Fitting an antibody Fv to an AlpA family regulator

A glycine sits just beyond the end of a helix in the target, an AlpA family phage regulatory protein from Hyphomicrobiales. With no side chain to shield its backbone, it begins a loop that continues through arginine, phenylalanine and three prolines. An antibody Fv directed at this site was altered by one or two swaps at a time. Every structure and binding outcome described here was computed rather than measured.

Target sequence: MLPFAPKVRCKLSNKLPETGFVRLKSIIGPTGPIPISKSSWWKGIREGRFPPPQKLGPRTSVWPVESIRDLIEKHTVK

Starting Fv: VH: QVQLVETGGGLVQPGGSLRLSCEASEINFGDYAMTWVRQAPGKGLEWVSLIIPSGYSHLSDSLKGRFTVSRDNSKNTMNLEMNSLRAGDTAVYYCARGRGPYSVDLDVWGQGTTVTVSS VL: AIQLTQSPSSLSASVGDRVTITCQATHDVEFMFNWYQQKPGKAPKLLIYDISKLHTGVPSRFSGSGFGTTFTFTISSLQPEDIATYFCHQYYNNRLIFGPGTKVEIK

Predicted structure:
């Protein structure tokens, strides 16, 4: 179900929609499951470690939920 | 040396089907995004598909419904299933690897496999 | 439609010349913009990624720059082994888009 340690295990699937897109706020920082800074997120994208966004509008970056789930499931910290 | 080897190309009639395979060596396949890119004779490069480690994928809009991409990370392989082939699908098909699991910077390419769609 | 244009479509220059290729994008991508070299009969090779970063092993005579929707590729001193077709490449909205290519030849 959740691929992460107990702290991250709680309710990831309840916070992300089954399909569709999410915004950065739902991915990182205090409101998202991945505890990294905004600058670290964009650095990871440039380095190919995190999924690149799509644009829904000129100022609106979104990510397919499936890409974010792939990232979370792939992350092995133990 | 990291290598990608494409197989499965050949001559096929319009309406036919082919399955292309890409096999990787000297890498952990699951650490990389993978792509198919094609090149018609005398033409430029055309993106076909992108597939990330879990198998979540994107195909070029014009190829959706006819082509399907998949991967098997335990075998270090990626496949392209091509159906309802047309003359316009005649090309060399390359597999290519991103620099990481979500990278679109294609740093390793195979030598390609040729698909010819002809009566 | 998301497209890239490249100019010129072909060029011929002497060994030692500075060569410049320009690519125009329909959308600004900030960092997901690459250049590839393809020699006749061979697979493409990545030269430049992230607009201006040289891929490992790429000679320093190759460079890239760009801002907004205009991206430039330069060979500072053309060498005989640089005869190839050069493609720009952009990621945008789940799509990898290649430019039409610029064929570079020696006079």
């Amino acid at each position: 179900m959740l691929p992460f340690a107990p702290k991250v295990r709680c309710k990831l699937s309840n916070k992300l929609p089954e399909t569709g897109f999410v915004r950065l706020k739902s991915i990182i920082g205090p409101t998202g499951p991945i505890p990294i800074s905004k600058s670290s997120w964009w650095k990871g994208i440039r380095e190919g470690r995190f999924p690149p966004p799509q644009k829904l509008g000129p100022r609106t970056s979104v990510w397919p939920v499936e890409s974010i789930r792939d990232l979370i499931e792939k992350h092995t910290v133990k | 040396q990291v290598q990608l080897v494409e197989t499965g190309g050949g001559l096929v009639q319009p309406g036919g089907s082919l399955r292309l395979s890409c096999e990787a060596s000297e890498i952990n396949f699951g650490d990389y995004a993978m792509t198919w890119v094609r090149q018609a004779p005398g033409k430029g490069l055309e993106w076909v598909s992108l597939i990330i480690p879990s198998g979540y994928s994107h195909l070029s809009d014009s190829l959706k419904g006819r082509f399907t991409v998949s991967r098997d990370n335990s075998k270090n392989t990626m496949n392209l299933e091509m159906n309802s082939l047309r003359a316009g699908d005649t090309a060399v098909y390359y597999c290519a690897r991103g620099r990481g699991p979500y990278s679109v910077d294609l740093d390793v390419w195979g030598q390609g496999t040729t698909v010819t769609v002809s009566s | 439609a998301i497209q890239l244009t490249q100019s010129p479509s072909s060029l011929s220059a002497s060994v030692g010349d500075r060569v410049t290729i320009t690519c125009q994008a329909t959308h600004d991508v900030e960092f997901m913009f690459n250049w590839y070299q393809q020699k006749p009969g061979k697979a493409p090779k990545l030269l430049i990624y992230d607009i201006s970063k040289l891929h490992t092993g790429v000679p320093s005579r190759f460079s890239g720059s760009g801002f907004g929707t205009t991206f430039t590729f330069t060979i500072s001193s053309l060498q005989p082994e640089d005869i190839a077709t050069y493609f720009c490449h952009q990621y945008y909205n789940n799509r990898l888009i290649f430019g039409p290519g610029t064929k570079v030849e020696i006079k």

Numbering is sequential along each chain. Antibody residues are marked VH or VL, and unmarked residues belong to the target. In the starting model, VH reached the G48 loop and the helix bearing S67, D70 and K74, while VL covered I45, R46, P52, Q54 and K55. Each trial was compared with the parent sequence, the best design up to that point.

Trial 1 combined VH G100R + VL M32Y. The glycine, in CDR-H3, had only grazed G48, and the methionine, in CDR-L1, had rested on P52. The pair appeared beneficial to predicted binding and was carried forward. VH R100 lay against G48 and R49, despite the latter's like charge, while VL Y32 contacted R46 and P52 and hydrogen-bonded to the I45 backbone. Fuller coverage of the helix end probably outweighed a few contacts lost at D70 and K74, though neither swap could be credited alone.

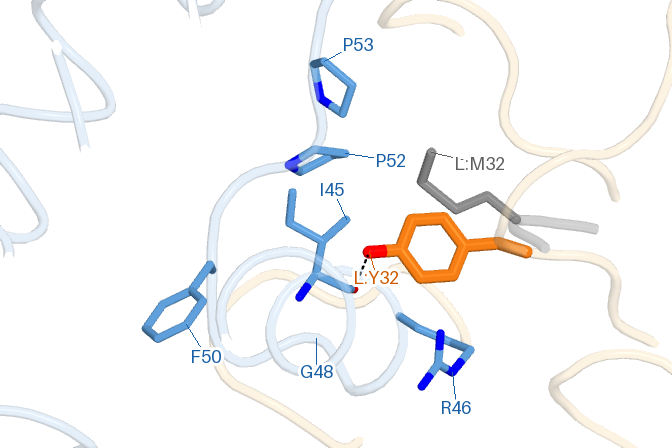
VL M32Y is shown with the old side chain gray, the new one orange, and target residues including I45, R46 and P52 blue. The close-ups each come from a single predicted structure, whose polar contacts are dashed; the discussion ignores those that don't recur across predictions.

Trial 2 made VL E30G + VL F31Y in CDR-L1. The glutamate had formed a salt bridge with K55, and the phenylalanine had nestled against W42, I45 and R46. Under this variant, interaction was predicted to be strongly disfavoured. No reliable binding arrangement emerged. Removing the charge pair or pushing a hydroxyl into a largely nonpolar patch could each have been responsible.

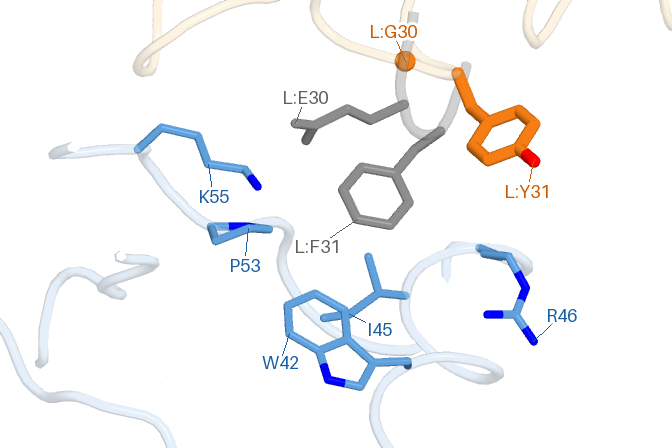
VL E30G + VL F31Y is shown beside target W42, I45, R46 and K55.

Trial 3, VL Y32R, replaced the tyrosine that touched R46 and P52 and bonded to the I45 backbone. According to the prediction, the variant bound worse than the parent sequence. Arginine merely brushed I45 and P52 and made no such bond. A flexible, positive chain near R46 was probably a poor substitute for a flat ring.

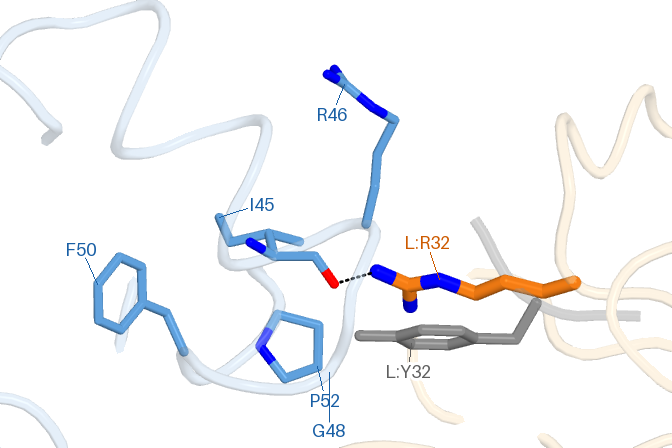
VL Y32R is shown near target I45, R46 and P52.

Trial 4 introduced VH R100N + VH Y102R in CDR-H3. The old arginine had touched G48 and R49. The tyrosine had lain across R49, F50 and P51, with one hydrogen bond to D70 and another, backbone to backbone, with G48. The pair appeared highly detrimental to predicted binding. The Fv could not be placed with confidence, so loss of the ring's broad contact was a plausible but unproven cause.

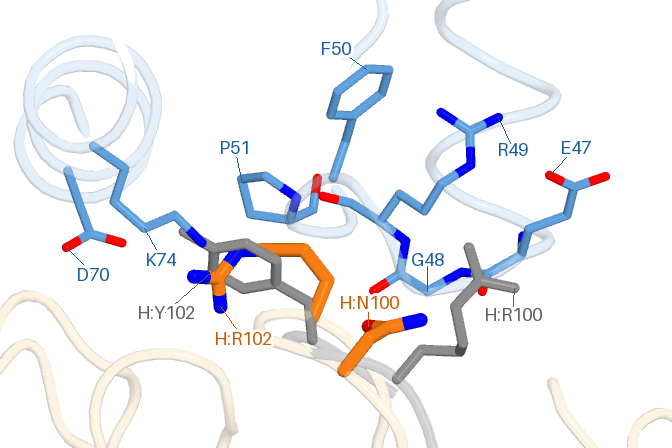
VH R100N + VH Y102R is laid onto the earlier pose beside target G48, R49, F50 and P51.

Trial 5 changed that same tyrosine on the R49 to P51 stretch by itself, as VH Y102W. Interaction under this variant was expected to be heavily disfavoured. Yet tryptophan kept the G48 bond and loop contacts and also pressed against S67 and D70. The hydrogen bond to D70 disappeared, as did the contact of VH R100 with R49. The larger ring may have fitted awkwardly, but the contacts hardly explained so large a drop.

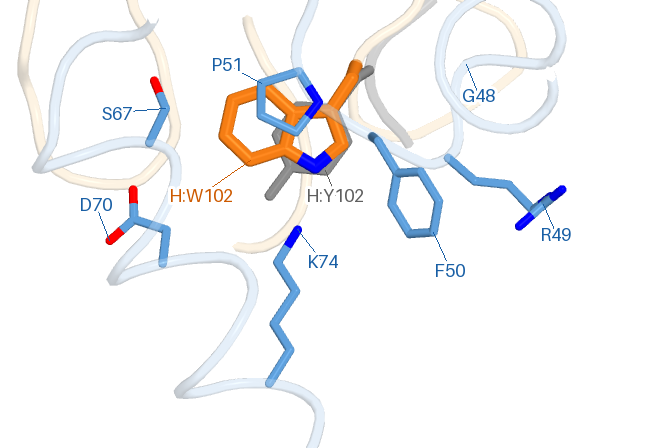
VH Y102W is shown with target G48 to P51, S67 and D70.

Trial 6 made VH I52L in CDR-H2, where isoleucine had leaned on S67. The prediction had this variant binding better, and it became the parent sequence. Leucine scarcely reached S67, but VH S54 gained a hydrogen bond there, VH Y56 traded E66 for F21, and VH Y102 settled against G48. Meanwhile VH Y102 lost its bond to D70, and VL Y32 its contact with P52. Moving the side-chain branch away from the backbone may have let the neighbours seat better.

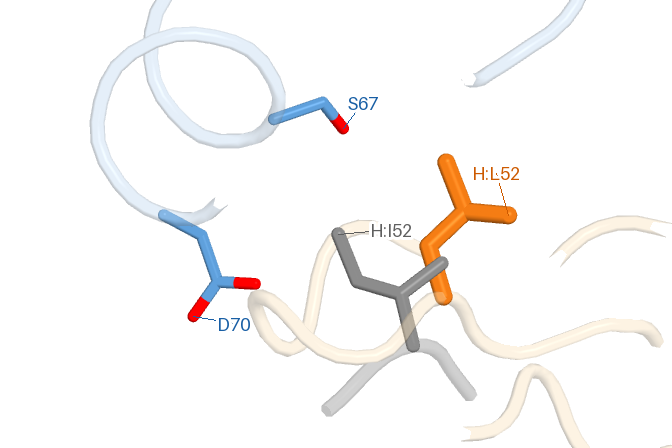
VH I52L is shown next to target S67 and D70.

Trial 7 paired VH S54F + VH Y102W. The serine, in CDR-H2, had touched E66 and D70 and bonded to S67, and the tyrosine had covered G48 through P51. The swaps appeared severely detrimental to modelled binding. Phenylalanine still met E66 and D70 but lacked the S67 bond, tryptophan extended to P52, and VH G30 lost its backbone bond to K74. Since tryptophan had already fared badly alone, the phenylalanine's share was unclear.

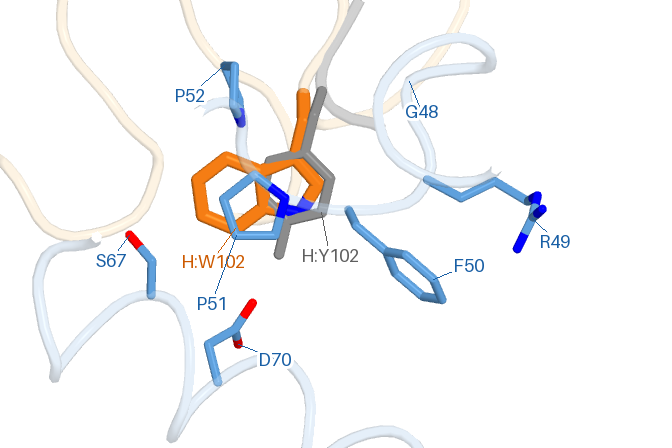
VH Y102W is shown against target G48 to P52.

Trial 8 tested VH D31N + VH P53A. The aspartate, in CDR-H1, had made a salt bridge with K74, while the proline, in CDR-H2, had skimmed D70 and K74. Under this variant, the computed interaction was disfavoured. Asparagine kept only a faint contact with K74, and alanine touched as lightly as proline had. The missing charge pair was the likelier cause, apparently outweighing new VL contacts with P52 and Q54.

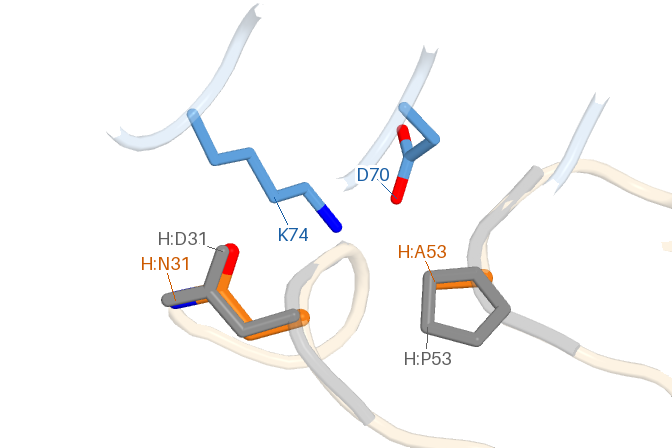
VH D31N + VH P53A is shown beside target D70 and K74.

Trial 9, VH L52H, exchanged the leucine that lay just within reach of S67. According to the prediction, the variant bound better than the parent sequence, which it replaced. Histidine hydrogen-bonded to S67, VH S54 packed against that serine too, and both VH Y56 and VL N94 gained bonds to Q54. Like leucine, histidine has no branch next to the backbone, and its polar ring probably suited the target's hydroxyl better than either hydrocarbon.

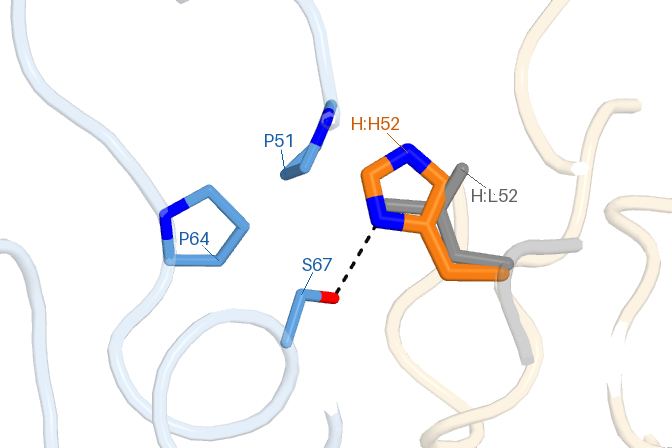
VH L52H is shown with target P51, P64 and S67.

Trial 10, VL Y92F, removed the hydroxyl from a CDR-L3 tyrosine that had grazed K55. The swap appeared inconsequential for predicted binding and was not kept. Phenylalanine made no lasting target contact, suggesting that the hydroxyl had contributed little at this edge.

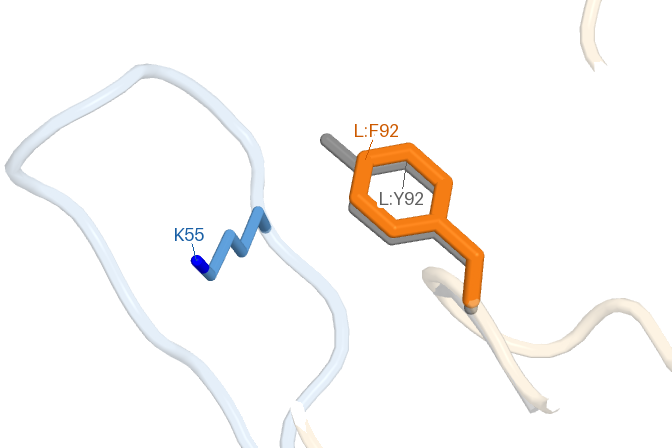
VL Y92F is shown near target K55.

Trial 11 joined VH P53A + VH Y56H in CDR-H2. The proline had lightly touched D70 and K74, and the tyrosine had rested on F21 and P64 while bonding to Q54. Under this variant, interaction was predicted to be sharply disfavoured. VH H56 only brushed S67, and VH A53 only K74. The bond from VH H52 to S67 vanished, along with both links to K74, from VH G30 and VH D31. The smaller ring probably could not span the tyrosine's partners, though losing proline may also have loosened the loop.

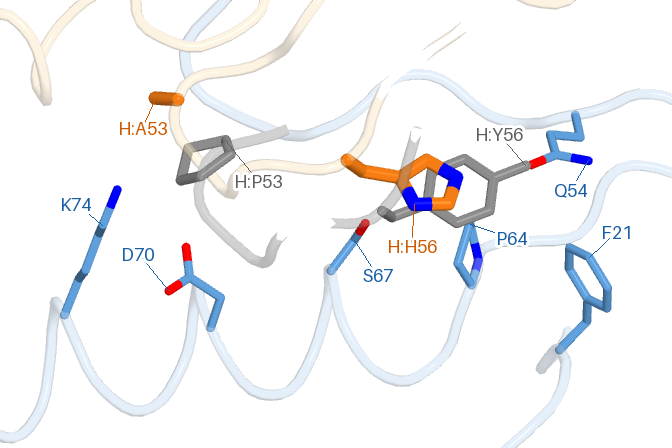
VH P53A + VH Y56H is shown among target F21, Q54, P64, S67 and K74.

Trial 12 made VL N94T in CDR-L3, where asparagine had hydrogen-bonded to Q54. In the prediction, this variant bound about as well as the parent sequence, which stayed in place. Threonine packed against Q54 instead, so one modest contact seemingly stood in for another.

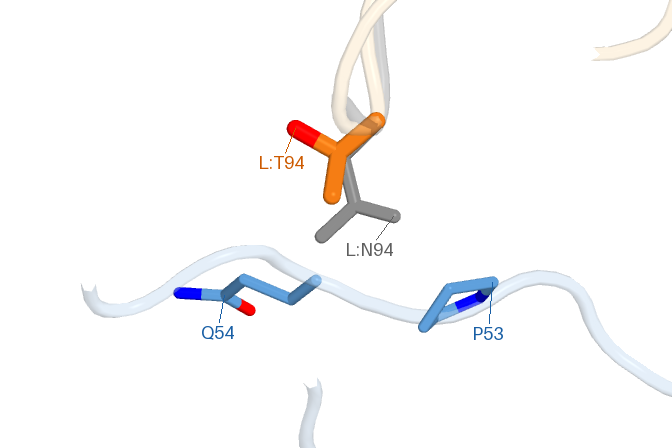
VL N94T is shown beside target P53 and Q54.

Trial 13 combined VH S54T + VH R100G. The serine had contacted E66 and bonded to S67, and the arginine had lain on G48 near R49. The pair appeared detrimental to computed binding. Threonine bonded farther along the helix, to D70 and E73, while glycine hardly met G48. VH G30 lost its bond to K74, VH H52 its bond to S67, and VH Y56 its contact with F21. The new bonds may have drawn CDR-H2 out of position, but that effect could not be separated from removing the arginine.

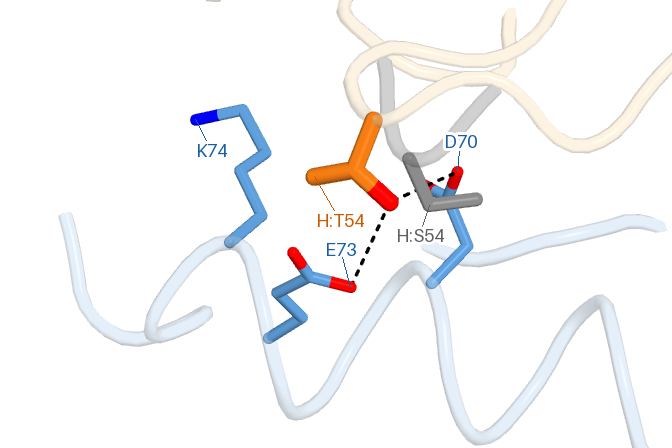
VH S54T is shown by target D70, E73 and K74, with the old binder laid onto the new pose.

Trial 14, VH S103G, altered a CDR-H3 serine with only a glancing contact at G48. Under this variant, interaction was expected to be disfavoured. Glycine touched G48 just as faintly, but both K74 links and the VH H52 bond to S67 gave way to other CDR-H2 contacts at D70 and K74. Added flexibility in CDR-H3 may have changed how VH sat on the helix.

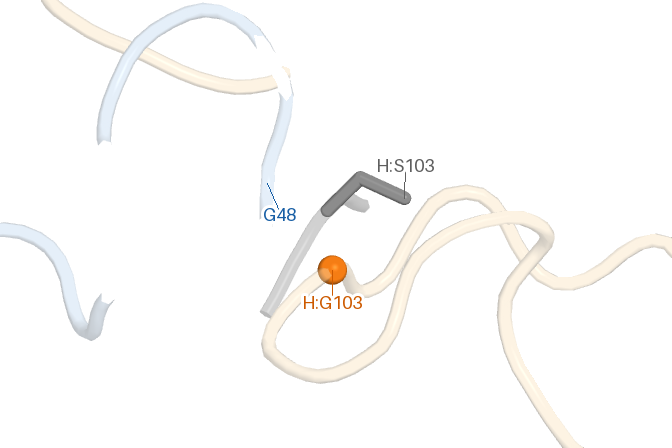
VH S103G is shown next to target G48.

Trial 15 made VH Y102G + VL Y32L. The VH tyrosine had covered R49 through P51 and shared a backbone bond with G48, while the VL tyrosine had touched G48 and bonded to the I45 backbone. According to the prediction, the variant bound far worse than the parent sequence. No dependable complex was obtained. Removing both rings presumably left too little to hold the target loop.

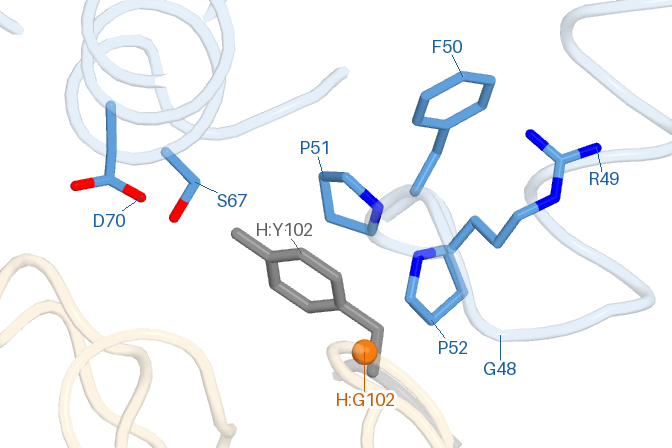
VH Y102G is laid onto the earlier pose beside target G48 to P52.

Trial 16, VH P101Q, replaced a CDR-H3 proline that had skimmed G48. The swap appeared to make little difference to predicted binding and was set aside. Glutamine formed a backbone-to-backbone hydrogen bond with G48, a gain perhaps offset by the loss of proline's rigidity.

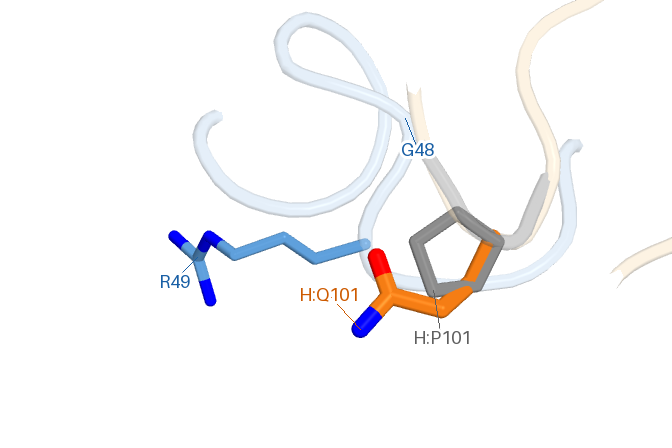
VH P101Q is shown with target G48 and R49.

Trial 17 tested VL N93S in CDR-L3, where asparagine had bonded to the K55 backbone. Under this variant, the modelled interaction was essentially unaffected, and the parent sequence stood. Serine preserved the bond and lay against K55, while VL Y32 regained P52. Either small polar residue seemed able to serve here.

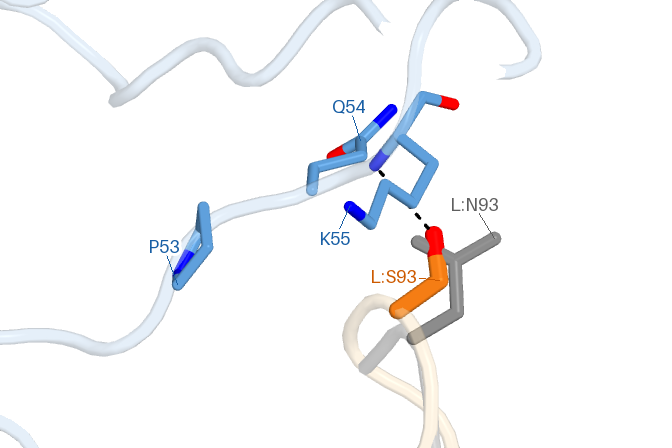
VL N93S is shown alongside target P53, Q54 and K55.

Trial 18, VL Y91W, enlarged a CDR-L3 ring that had rested on P52. The prediction had the variant binding worse than the parent sequence. Tryptophan reached both P52 and P53, and VH gained some packing on the helix, but both K74 links and the VH H52 bond to S67 were lost. Extra bulk in VL may have tilted VH away from its polar partners.

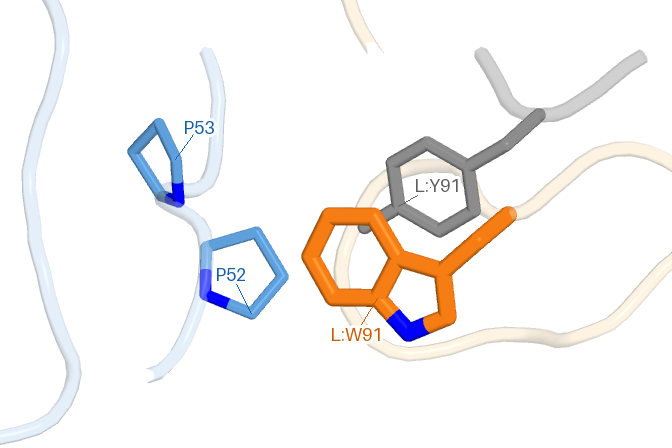
VL Y91W is shown against target P52 and P53.

The best design was therefore that of trial 9, carrying VH I52H + VH G100R + VL M32Y relative to the start. It was predicted to bind far better than the starting Fv, with a confidently modelled interface.

Final Fv: VH: QVQLVETGGGLVQPGGSLRLSCEASEINFGDYAMTWVRQAPGKGLEWVSLIHPSGYSHLSDSLKGRFTVSRDNSKNTMNLEMNSLRAGDTAVYYCARGRRPYSVDLDVWGQGTTVTVSS VL: AIQLTQSPSSLSASVGDRVTITCQATHDVEFYFNWYQQKPGKAPKLLIYDISKLHTGVPSRFSGSGFGTTFTFTISSLQPEDIATYFCHQYYNNRLIFGPGTKVEIK

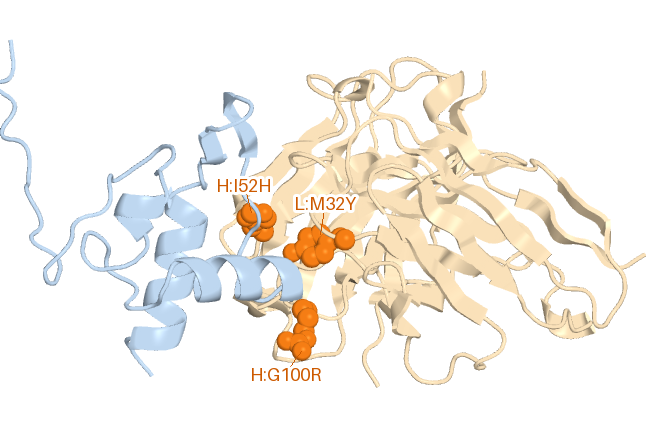
The whole final complex is shown with the target pale blue, the binder pale orange, and side chains that differ from the start as orange spheres.

Taken together, the predictions favoured a binder that held the G48 loop with two tyrosines, VH Y102 lying over R49 to P51 and VL Y32 bonding to the I45 backbone. Further rings flanked them: VL F31 on W42 and I45, VL Y91 on P52, and VH Y56 on F21 and P64. Opposite S67, histidine was the preferred residue tried at VH 52, with the small VH S54 beside it. The best models also paired acidic VH D31 and VL E30 with K74 and K55 and placed VH R100 on G48. Those three residues, like VL F31, VH S54 and VH Y56, were only ever changed in pairs, so their individual worth remained an inference.

The models tolerated conservative swaps at VL 92 to 94 and glutamine at VH 101. They disfavoured tryptophan at VH 102 or VL 91, arginine at VL 32, glycine at VH 103, and combinations that removed the central rings or the salt bridges. Added contacts brought no predicted benefit when they came at the expense of the bonds to S67 and K74.